# Mutational analysis of a minibinder against a Devosia polyketide cyclase

The target was a polyketide cyclase from Devosia.

Target sequence: MLEPHAIETYIDKPVTEVYRFLASPWNYPRWAAINAATFRQIGPLEWAGDTEFGPRIVRFSPPNGEGILDHAVYKAGEEPVMMPLRVTVDGNRTLVTFVFYRRPGMDDEQLASALEWIRTDFTALKSLLEV

Starting binder sequence: MDLFDLAKMSEKEYEEWSKKEAELISSEVYEKNQKKKDKKRREIIERALERGDSLDEISEFLEII

All structures and effects on binding are computed estimates, presumably reasonable but not measured.

## 1. Glu21Asp

Introducing Glu21Asp into the binder left its predicted affinity about the same. The shorter acid, in helix 2, kept the packing and salt bridge with target Arg20 and added a hydrogen bond to target Asn27, to no evident benefit. The starting design remained the parent.

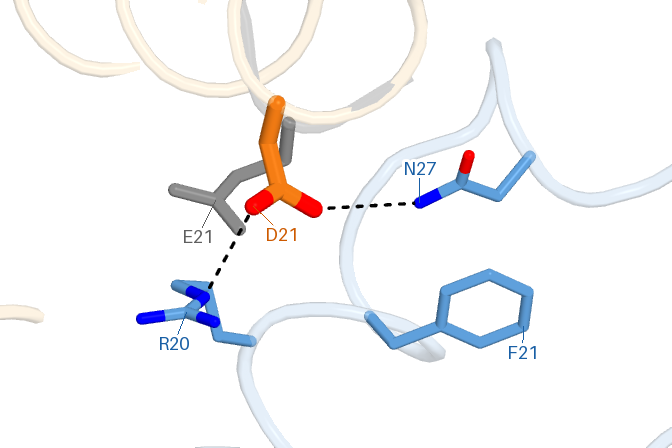
Glu21Asp, with the old side chain in gray, the new one in orange and target Arg20, Phe21 and Asn27 in blue. In every panel, a dashed line is a polar contact in that particular model; the description keeps to bonds found in a majority of the models.

## 2. Ile25Val and Glu63Asp

The design with Ile25Val and Glu63Asp was predicted to bind on par with the parent. Val25 still lay against target Phe21 and Arg30. Asp63 retained the salt bridge to target Arg56 and avoided the like charge of target Glu78, but lost contact with target Val73, Lys75 and Arg103. Neither mutation was kept.

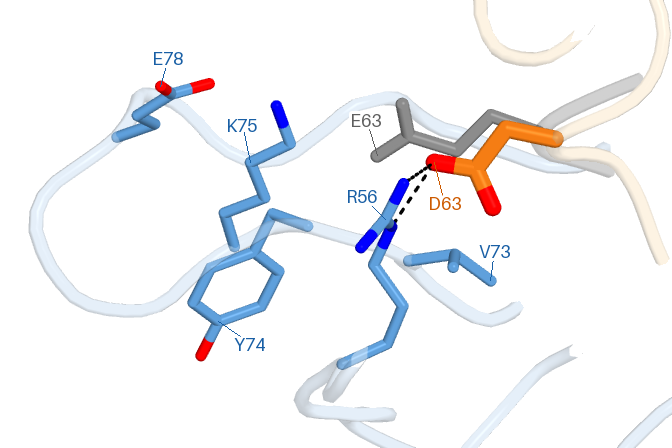
Glu63Asp beside target Arg56, Val73, Lys75 and Glu78.

## 3. Arg41His

Modelling suggested that Arg41His enhanced recognition of the target. The arginine, in helix 3, had formed a salt bridge with target Asp121 and a hydrogen bond to the backbone of target Trp31. Histidine instead hydrogen-bonded to Asp121 and packed against target Thr120 as well as Ala33 and Trp117. A compact ring may suit this partly nonpolar site better than a long charged chain. This design became the parent.

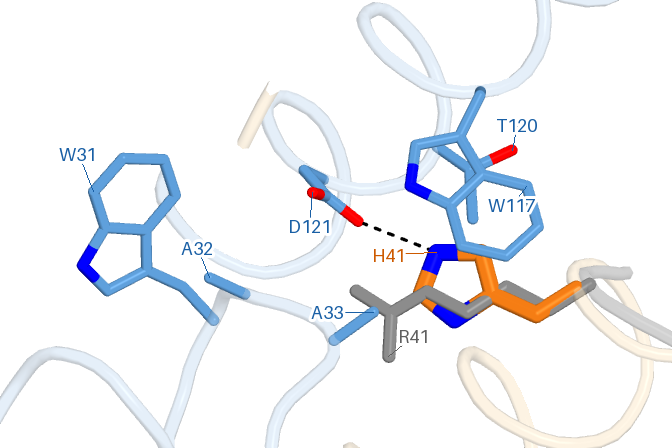
Arg41His among target Trp31, Ala33, Trp117, Thr120 and Asp121.

## 4. Leu3Met

For the binder carrying Leu3Met, computed association with the target matched that of the parent. Leucine had rested on target Thr16, Tyr19 and Gly65, whereas methionine found no stable partner, suggesting that this end of helix 1 contributed little. The parent was retained.

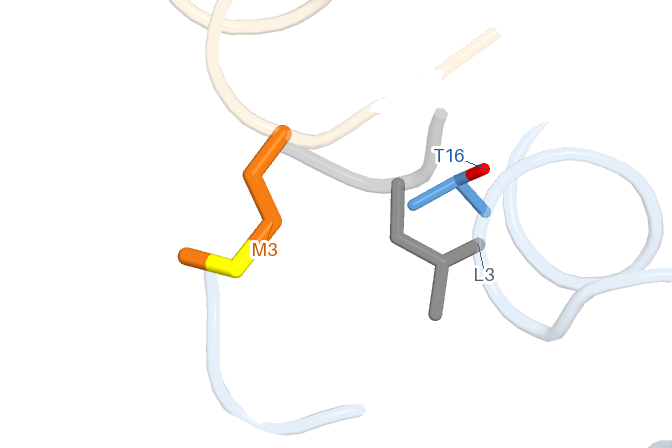
Leu3Met near target Thr16, with the old binder superimposed on the new pose.

## 5. Lys19Phe, Lys40Val and Asp53Leu

In the mutant combining Lys19Phe, Lys40Val and Asp53Leu, predicted binding was diminished. Phe19 only grazed target Trp26, against which lysine had packed. Val40 lost the salt bridge to target Glu116, and Leu53 the hydrogen bond to target Gln110. Each hydrophobic replacement thus gave up an interaction, although their costs could not be separated. The design was discarded.

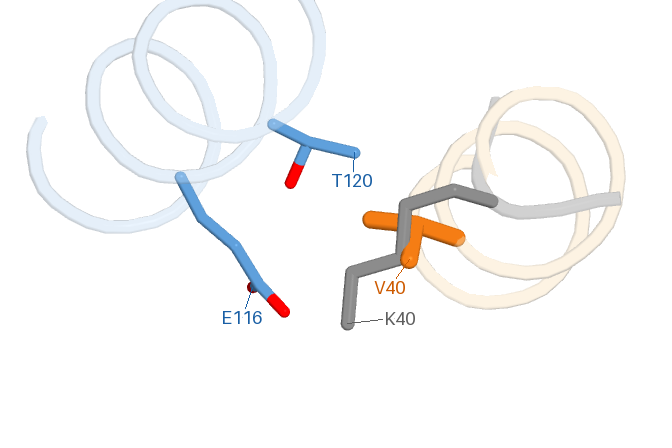
Lys40Val beside target Glu116 and Thr120.

## 6. Leu6Phe, Glu11Ser and Leu55Val

With Leu6Phe, Glu11Ser and Leu55Val, modelled binding was essentially unaffected. Phe6 reached target Arg20 in addition to Tyr19, while Ser11 lost contact with target Pro44. Binder position 55 stayed at the fringe of target Phe53. The gain and loss may have offset each other, and the parent stood.

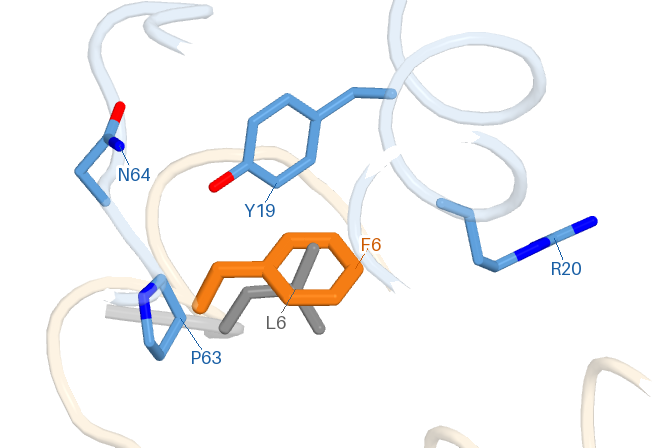
Leu6Phe with target Tyr19, Arg20, Pro63 and Asn64.

## 7. Glu11Leu, Lys19Arg and Phe61Tyr

Introducing Glu11Leu, Lys19Arg and Phe61Tyr maintained the predicted affinity. Leu11 contacted target Leu45 in place of Pro44, and Arg19 lay on target Trp26 as lysine had. Tyr61 kept target Gln110 and exchanged target Ser113 for Met106. Contacts were mostly traded, and none of the mutations was adopted.

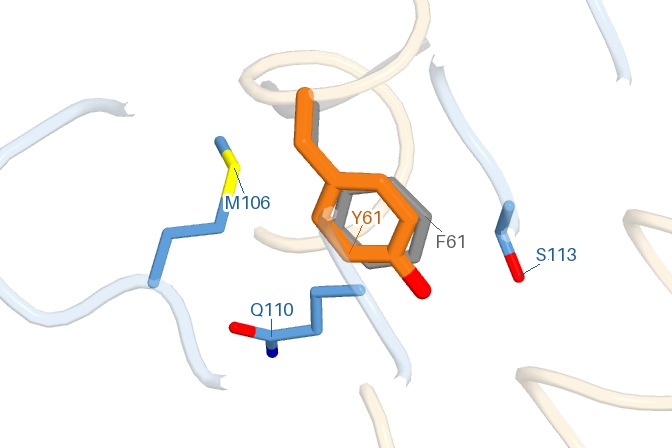
Phe61Tyr near target Met106, Gln110 and Ser113.

## 8. Ser59Ala

The Ser59Ala design was expected to bind about as tightly as the parent. Both residues packed from helix 4 against target Phe53, so the serine hydroxyl appeared dispensable. The parent was unchanged.

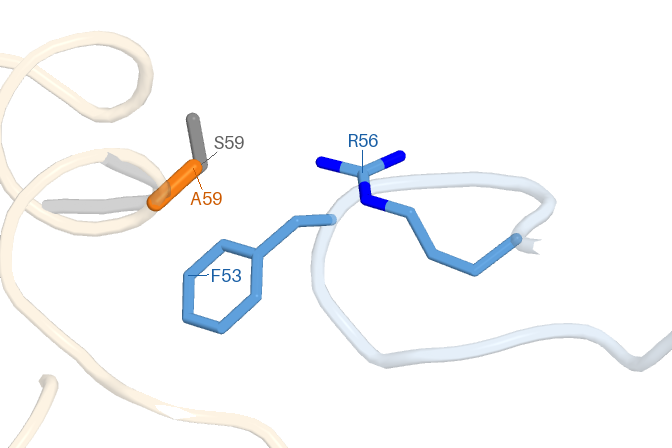
Ser59Ala beside target Phe53 and Arg56.

## 9. Ile44Met

Modelling suggested that Ile44Met hindered recognition of the target. Methionine still touched target Glu116 and Trp117, but binder Ile64 lost its packing against target Ala114 and Trp117. The longer, more flexible side chain may have disturbed the fit of helix 3 and the binder's tail around this tryptophan. Isoleucine was retained.

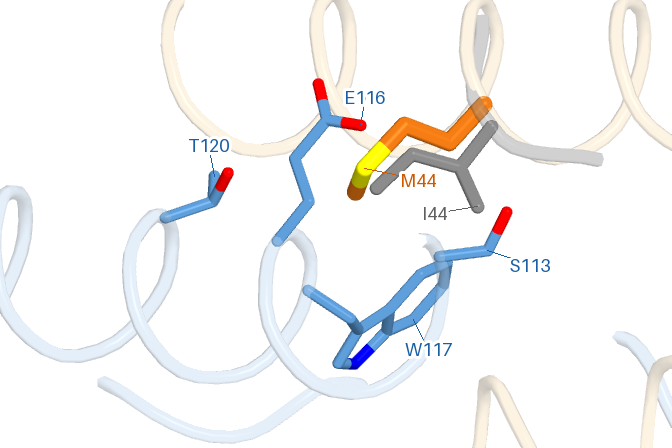
Ile44Met with target Ser113, Glu116, Trp117 and Thr120.

## 10. Glu21Asp, Arg47Lys and Phe61Asp

For the binder carrying Glu21Asp, Arg47Lys and Phe61Asp, predicted association was comparable to the parent's. Asp21 again hydrogen-bonded to target Asn27, while Lys47 lost the salt bridge to target Glu116. Asp61 left target Gln110 and Ser113 for target Met106 and a salt bridge with target Arg103, possibly compensating. The mutations were not carried forward.

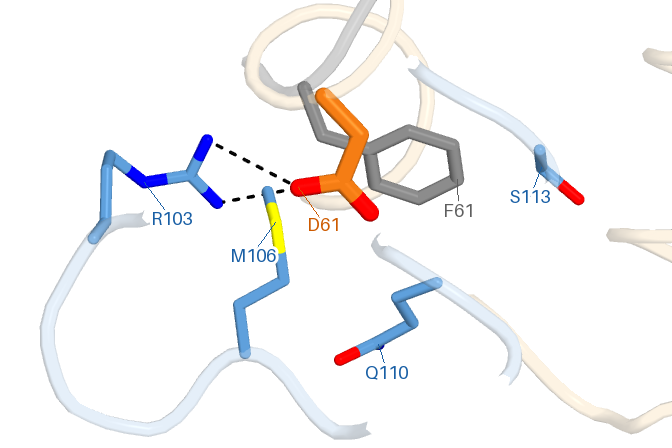
Phe61Asp among target Arg103, Met106, Gln110 and Ser113.

## 11. Ala7Ser and Arg42Ser

In the Ala7Ser and Arg42Ser double mutant, computed binding was preserved. Ser7 sat against target Asn64 as alanine had. Ser42 gave up a salt bridge with target Glu52, which therefore seemed to matter little. The parent was kept.

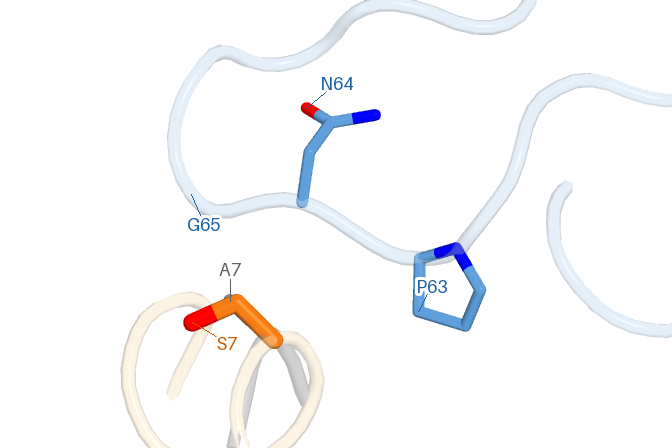
Ala7Ser near target Pro63, Asn64 and Gly65.

## 12. Leu3Met, Asn33Val and Ile65Met

With Leu3Met, Asn33Val and Ile65Met, predicted binding was better. Val33 gave up a hydrogen bond to the backbone of target Ala124 and packed against target Ala124, Ser127 and Leu128. Met65 remained among target Trp31, Phe98 and Ile118, additionally reached target Phe122, and hydrogen-bonded through its backbone to target Tyr28 and His71. Because Leu3Met alone had been neutral, improved nonpolar fit at position 33, 65 or both was the likelier cause. This design became the parent.

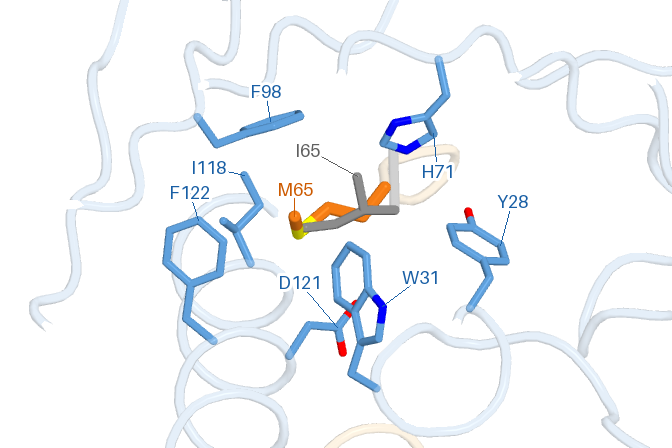
Ile65Met among target Tyr28, Trp31, His71, Phe98, Ile118 and Phe122.

## 13. Ile44Lys

Introducing Ile44Lys lowered the predicted affinity. Lysine contacted target Glu116 and Trp117 but not Ser113, and binder Lys40 and Arg47 both lost their salt bridges to Glu116. Crowded positive charges may have contributed, but since uncharged methionine had also fared worse, the site probably preferred the compact, branched shape of isoleucine. The mutation was rejected.

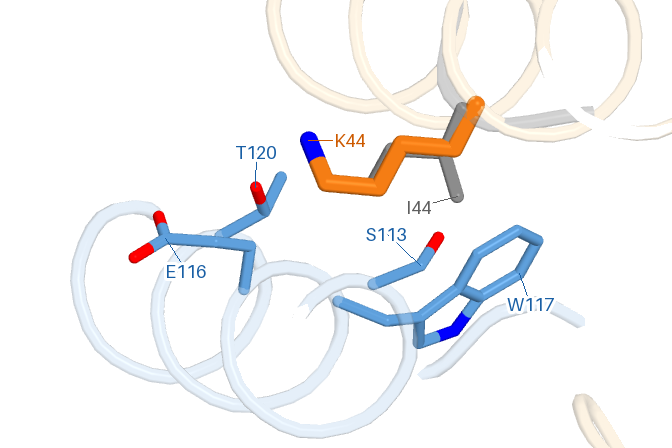
Ile44Lys with target Ser113, Glu116, Trp117 and Thr120.

## 14. His41Phe and Met65Val

The design with His41Phe and Met65Val was predicted to bind much like the parent. Phe41 kept the packing on target Ala33, Trp117 and Thr120 without the hydrogen bond to target Asp121, consistent with ring shape mattering more than that bond. Val65 left the methionine's aromatic pocket for target Tyr28 and Trp117; the contacts did not explain why this was tolerated. Neither mutation was kept.

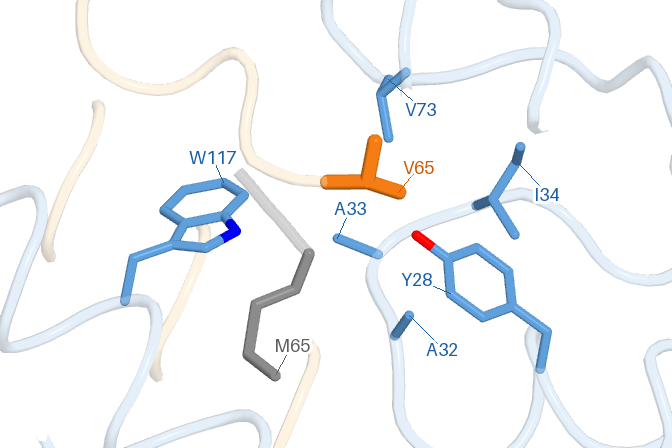
Met65Val near target Tyr28, Ala33, Val73 and Trp117, with the old binder superimposed on the new pose.

## 15. Leu6Ile and Tyr14Phe

Modelling suggested that Leu6Ile and Tyr14Phe together enhanced recognition. Ile6 extended its packing from target Tyr19 to Arg20 and Pro63. Phe14 stayed on target Pro25 and Pro63 but lost the hydrogen bond to the backbone of target Ala23. Closer nonpolar packing around Pro63 was a plausible cause, although neither mutation was tested alone. Both entered the parent.

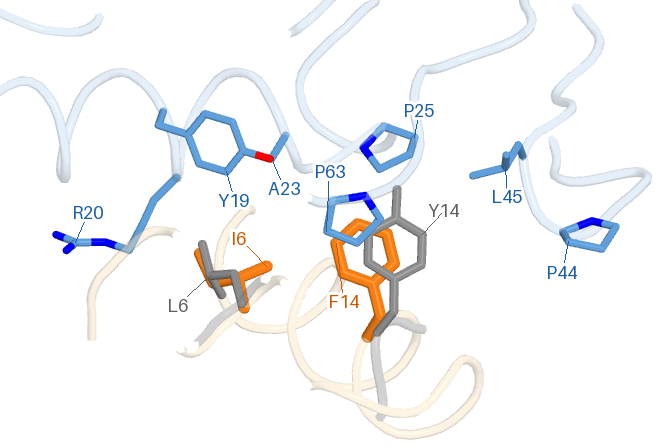
Tyr14Phe and Leu6Ile with target Tyr19, Arg20, Ala23, Pro25 and Pro63.

## 16. Ser18Tyr, Val29Phe and Ser59Glu

For the binder carrying Ser18Tyr, Val29Phe and Ser59Glu, predicted association was disfavored relative to the parent. Yet Tyr18 gained target Pro25 and Trp26, Phe29 gained target Ser127 and Leu128, and Glu59 formed salt bridges with target Arg56 and Lys75. The added bulk may have displaced neighbors, since binder Phe14 lost target Pro25 and binder Glu15 lost its hydrogen bond to target Gln41. The design was dropped.

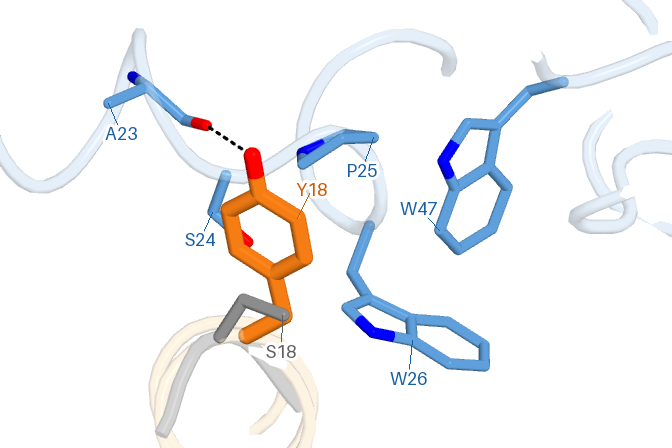
Ser18Tyr beside target Ser24, Pro25 and Trp26.

## 17. Asp53Tyr

In the Asp53Tyr mutant, modelled binding was preserved. This loop residue had hydrogen-bonded to target Gln110; tyrosine packed against it and bonded to target Glu109 instead. Nearby, binder Arg51 lost its salt bridge to target Asp107. Aspartate was retained.

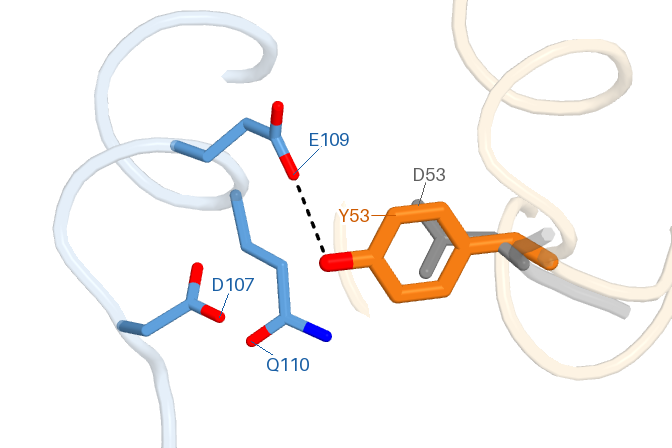
Asp53Tyr near target Asp107, Glu109 and Gln110.

## 18. Met1Leu, Glu63Asp and Ile64Val

With Met1Leu, Glu63Asp and Ile64Val, predicted binding was about the same. Leu1 kept its backbone hydrogen bond to target Arg20. Asp63 left target Val73 and Glu78 to pair with target Arg56, while the smaller Val64 lost target Met83 and Ala114. Better charge pairing may have been cancelled by poorer packing. The parent stood.

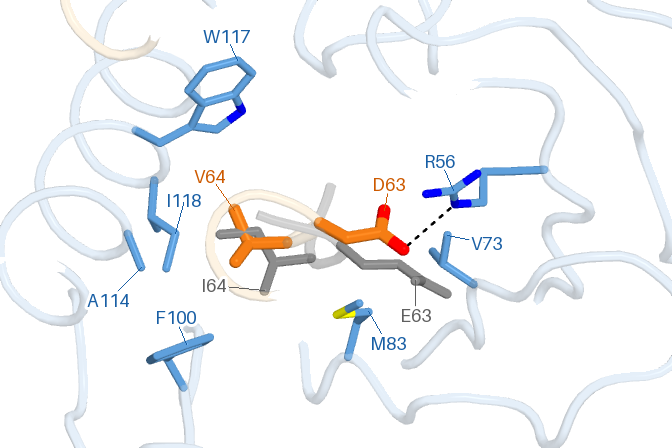
Ile64Val and Glu63Asp with target Arg56, Val73, Met83, Phe100, Ala114 and Trp117.

## 19. Tyr30Ala and Glu63Asp

Introducing Tyr30Ala and Glu63Asp raised the predicted affinity. Binder Tyr30 had packed against target Arg30, which alanine only brushed. Asp63 again avoided target Glu78 and formed a salt bridge with target Arg56, while losing target Val73 and Arg103. Relief of charge repulsion may have helped, but Glu63Asp had appeared in two neutral designs, so removal of the tyrosine or the combination could have been responsible. Both mutations were kept.

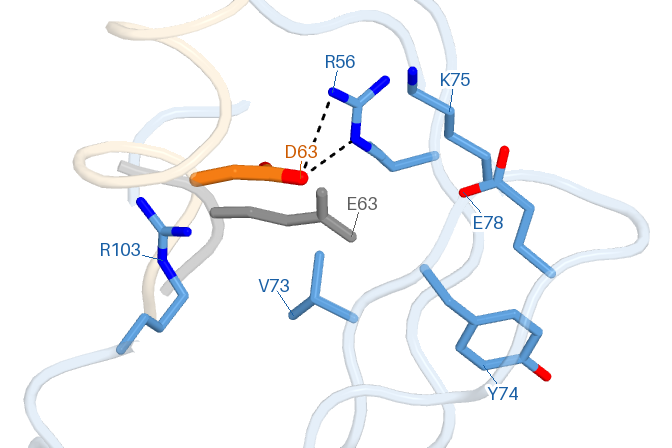
Glu63Asp among target Arg56, Val73, Glu78 and Arg103.

## Final design and target preferences

Design 19 was the best overall, with predicted binding far better than that of the starting design. It carried Leu3Met, Leu6Ile, Tyr14Phe, Tyr30Ala, Asn33Val, Arg41His, Glu63Asp and Ile65Met.

Final binder sequence: MDMFDIAKMSEKEFEEWSKKEAELISSEVAEKVQKKKDKKHREIIERALERGDSLDEISEFLDIM

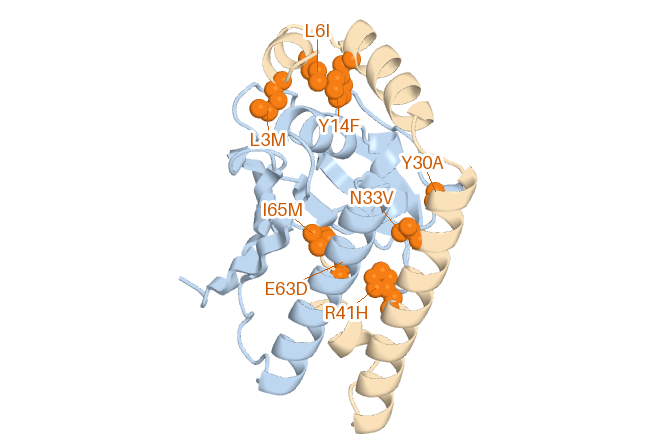
The final complex, with the target in pale blue, the binder in pale orange and side chains that differ from the start as orange spheres.

The predictions favored close packing around target Trp117, with a ring at binder position 41, isoleucine at 44, and the hydrophobic Ile45, Leu62 and Ile64 alongside. Binder Met65 occupied the pocket of target Trp31, Phe98 and Phe122, although valine was tolerated in one combination. Designs that improved through grouped mutations also placed branched nonpolar residues at binder positions 6 and 33, against target Tyr19 and Leu128 respectively, phenylalanine at 14 against target Pro25 and Pro63, and a small residue at 30.

Around these patches, the favored design matched charges: binder acids at 21 and 63 faced target Arg20 and Arg56, and binder Lys40, Arg47 and Arg51 faced target Glu116, Asp107 and Glu109. Binder positions 3, 7, 11, 42 and 61 accepted substitution, and extra contacts alone did not ensure a gain. The predictions argued against long flexible side chains at 44, joint hydrophobic replacement of the charged residues at 19, 40 and 53, and simultaneous enlargement of positions 18, 29 and 59.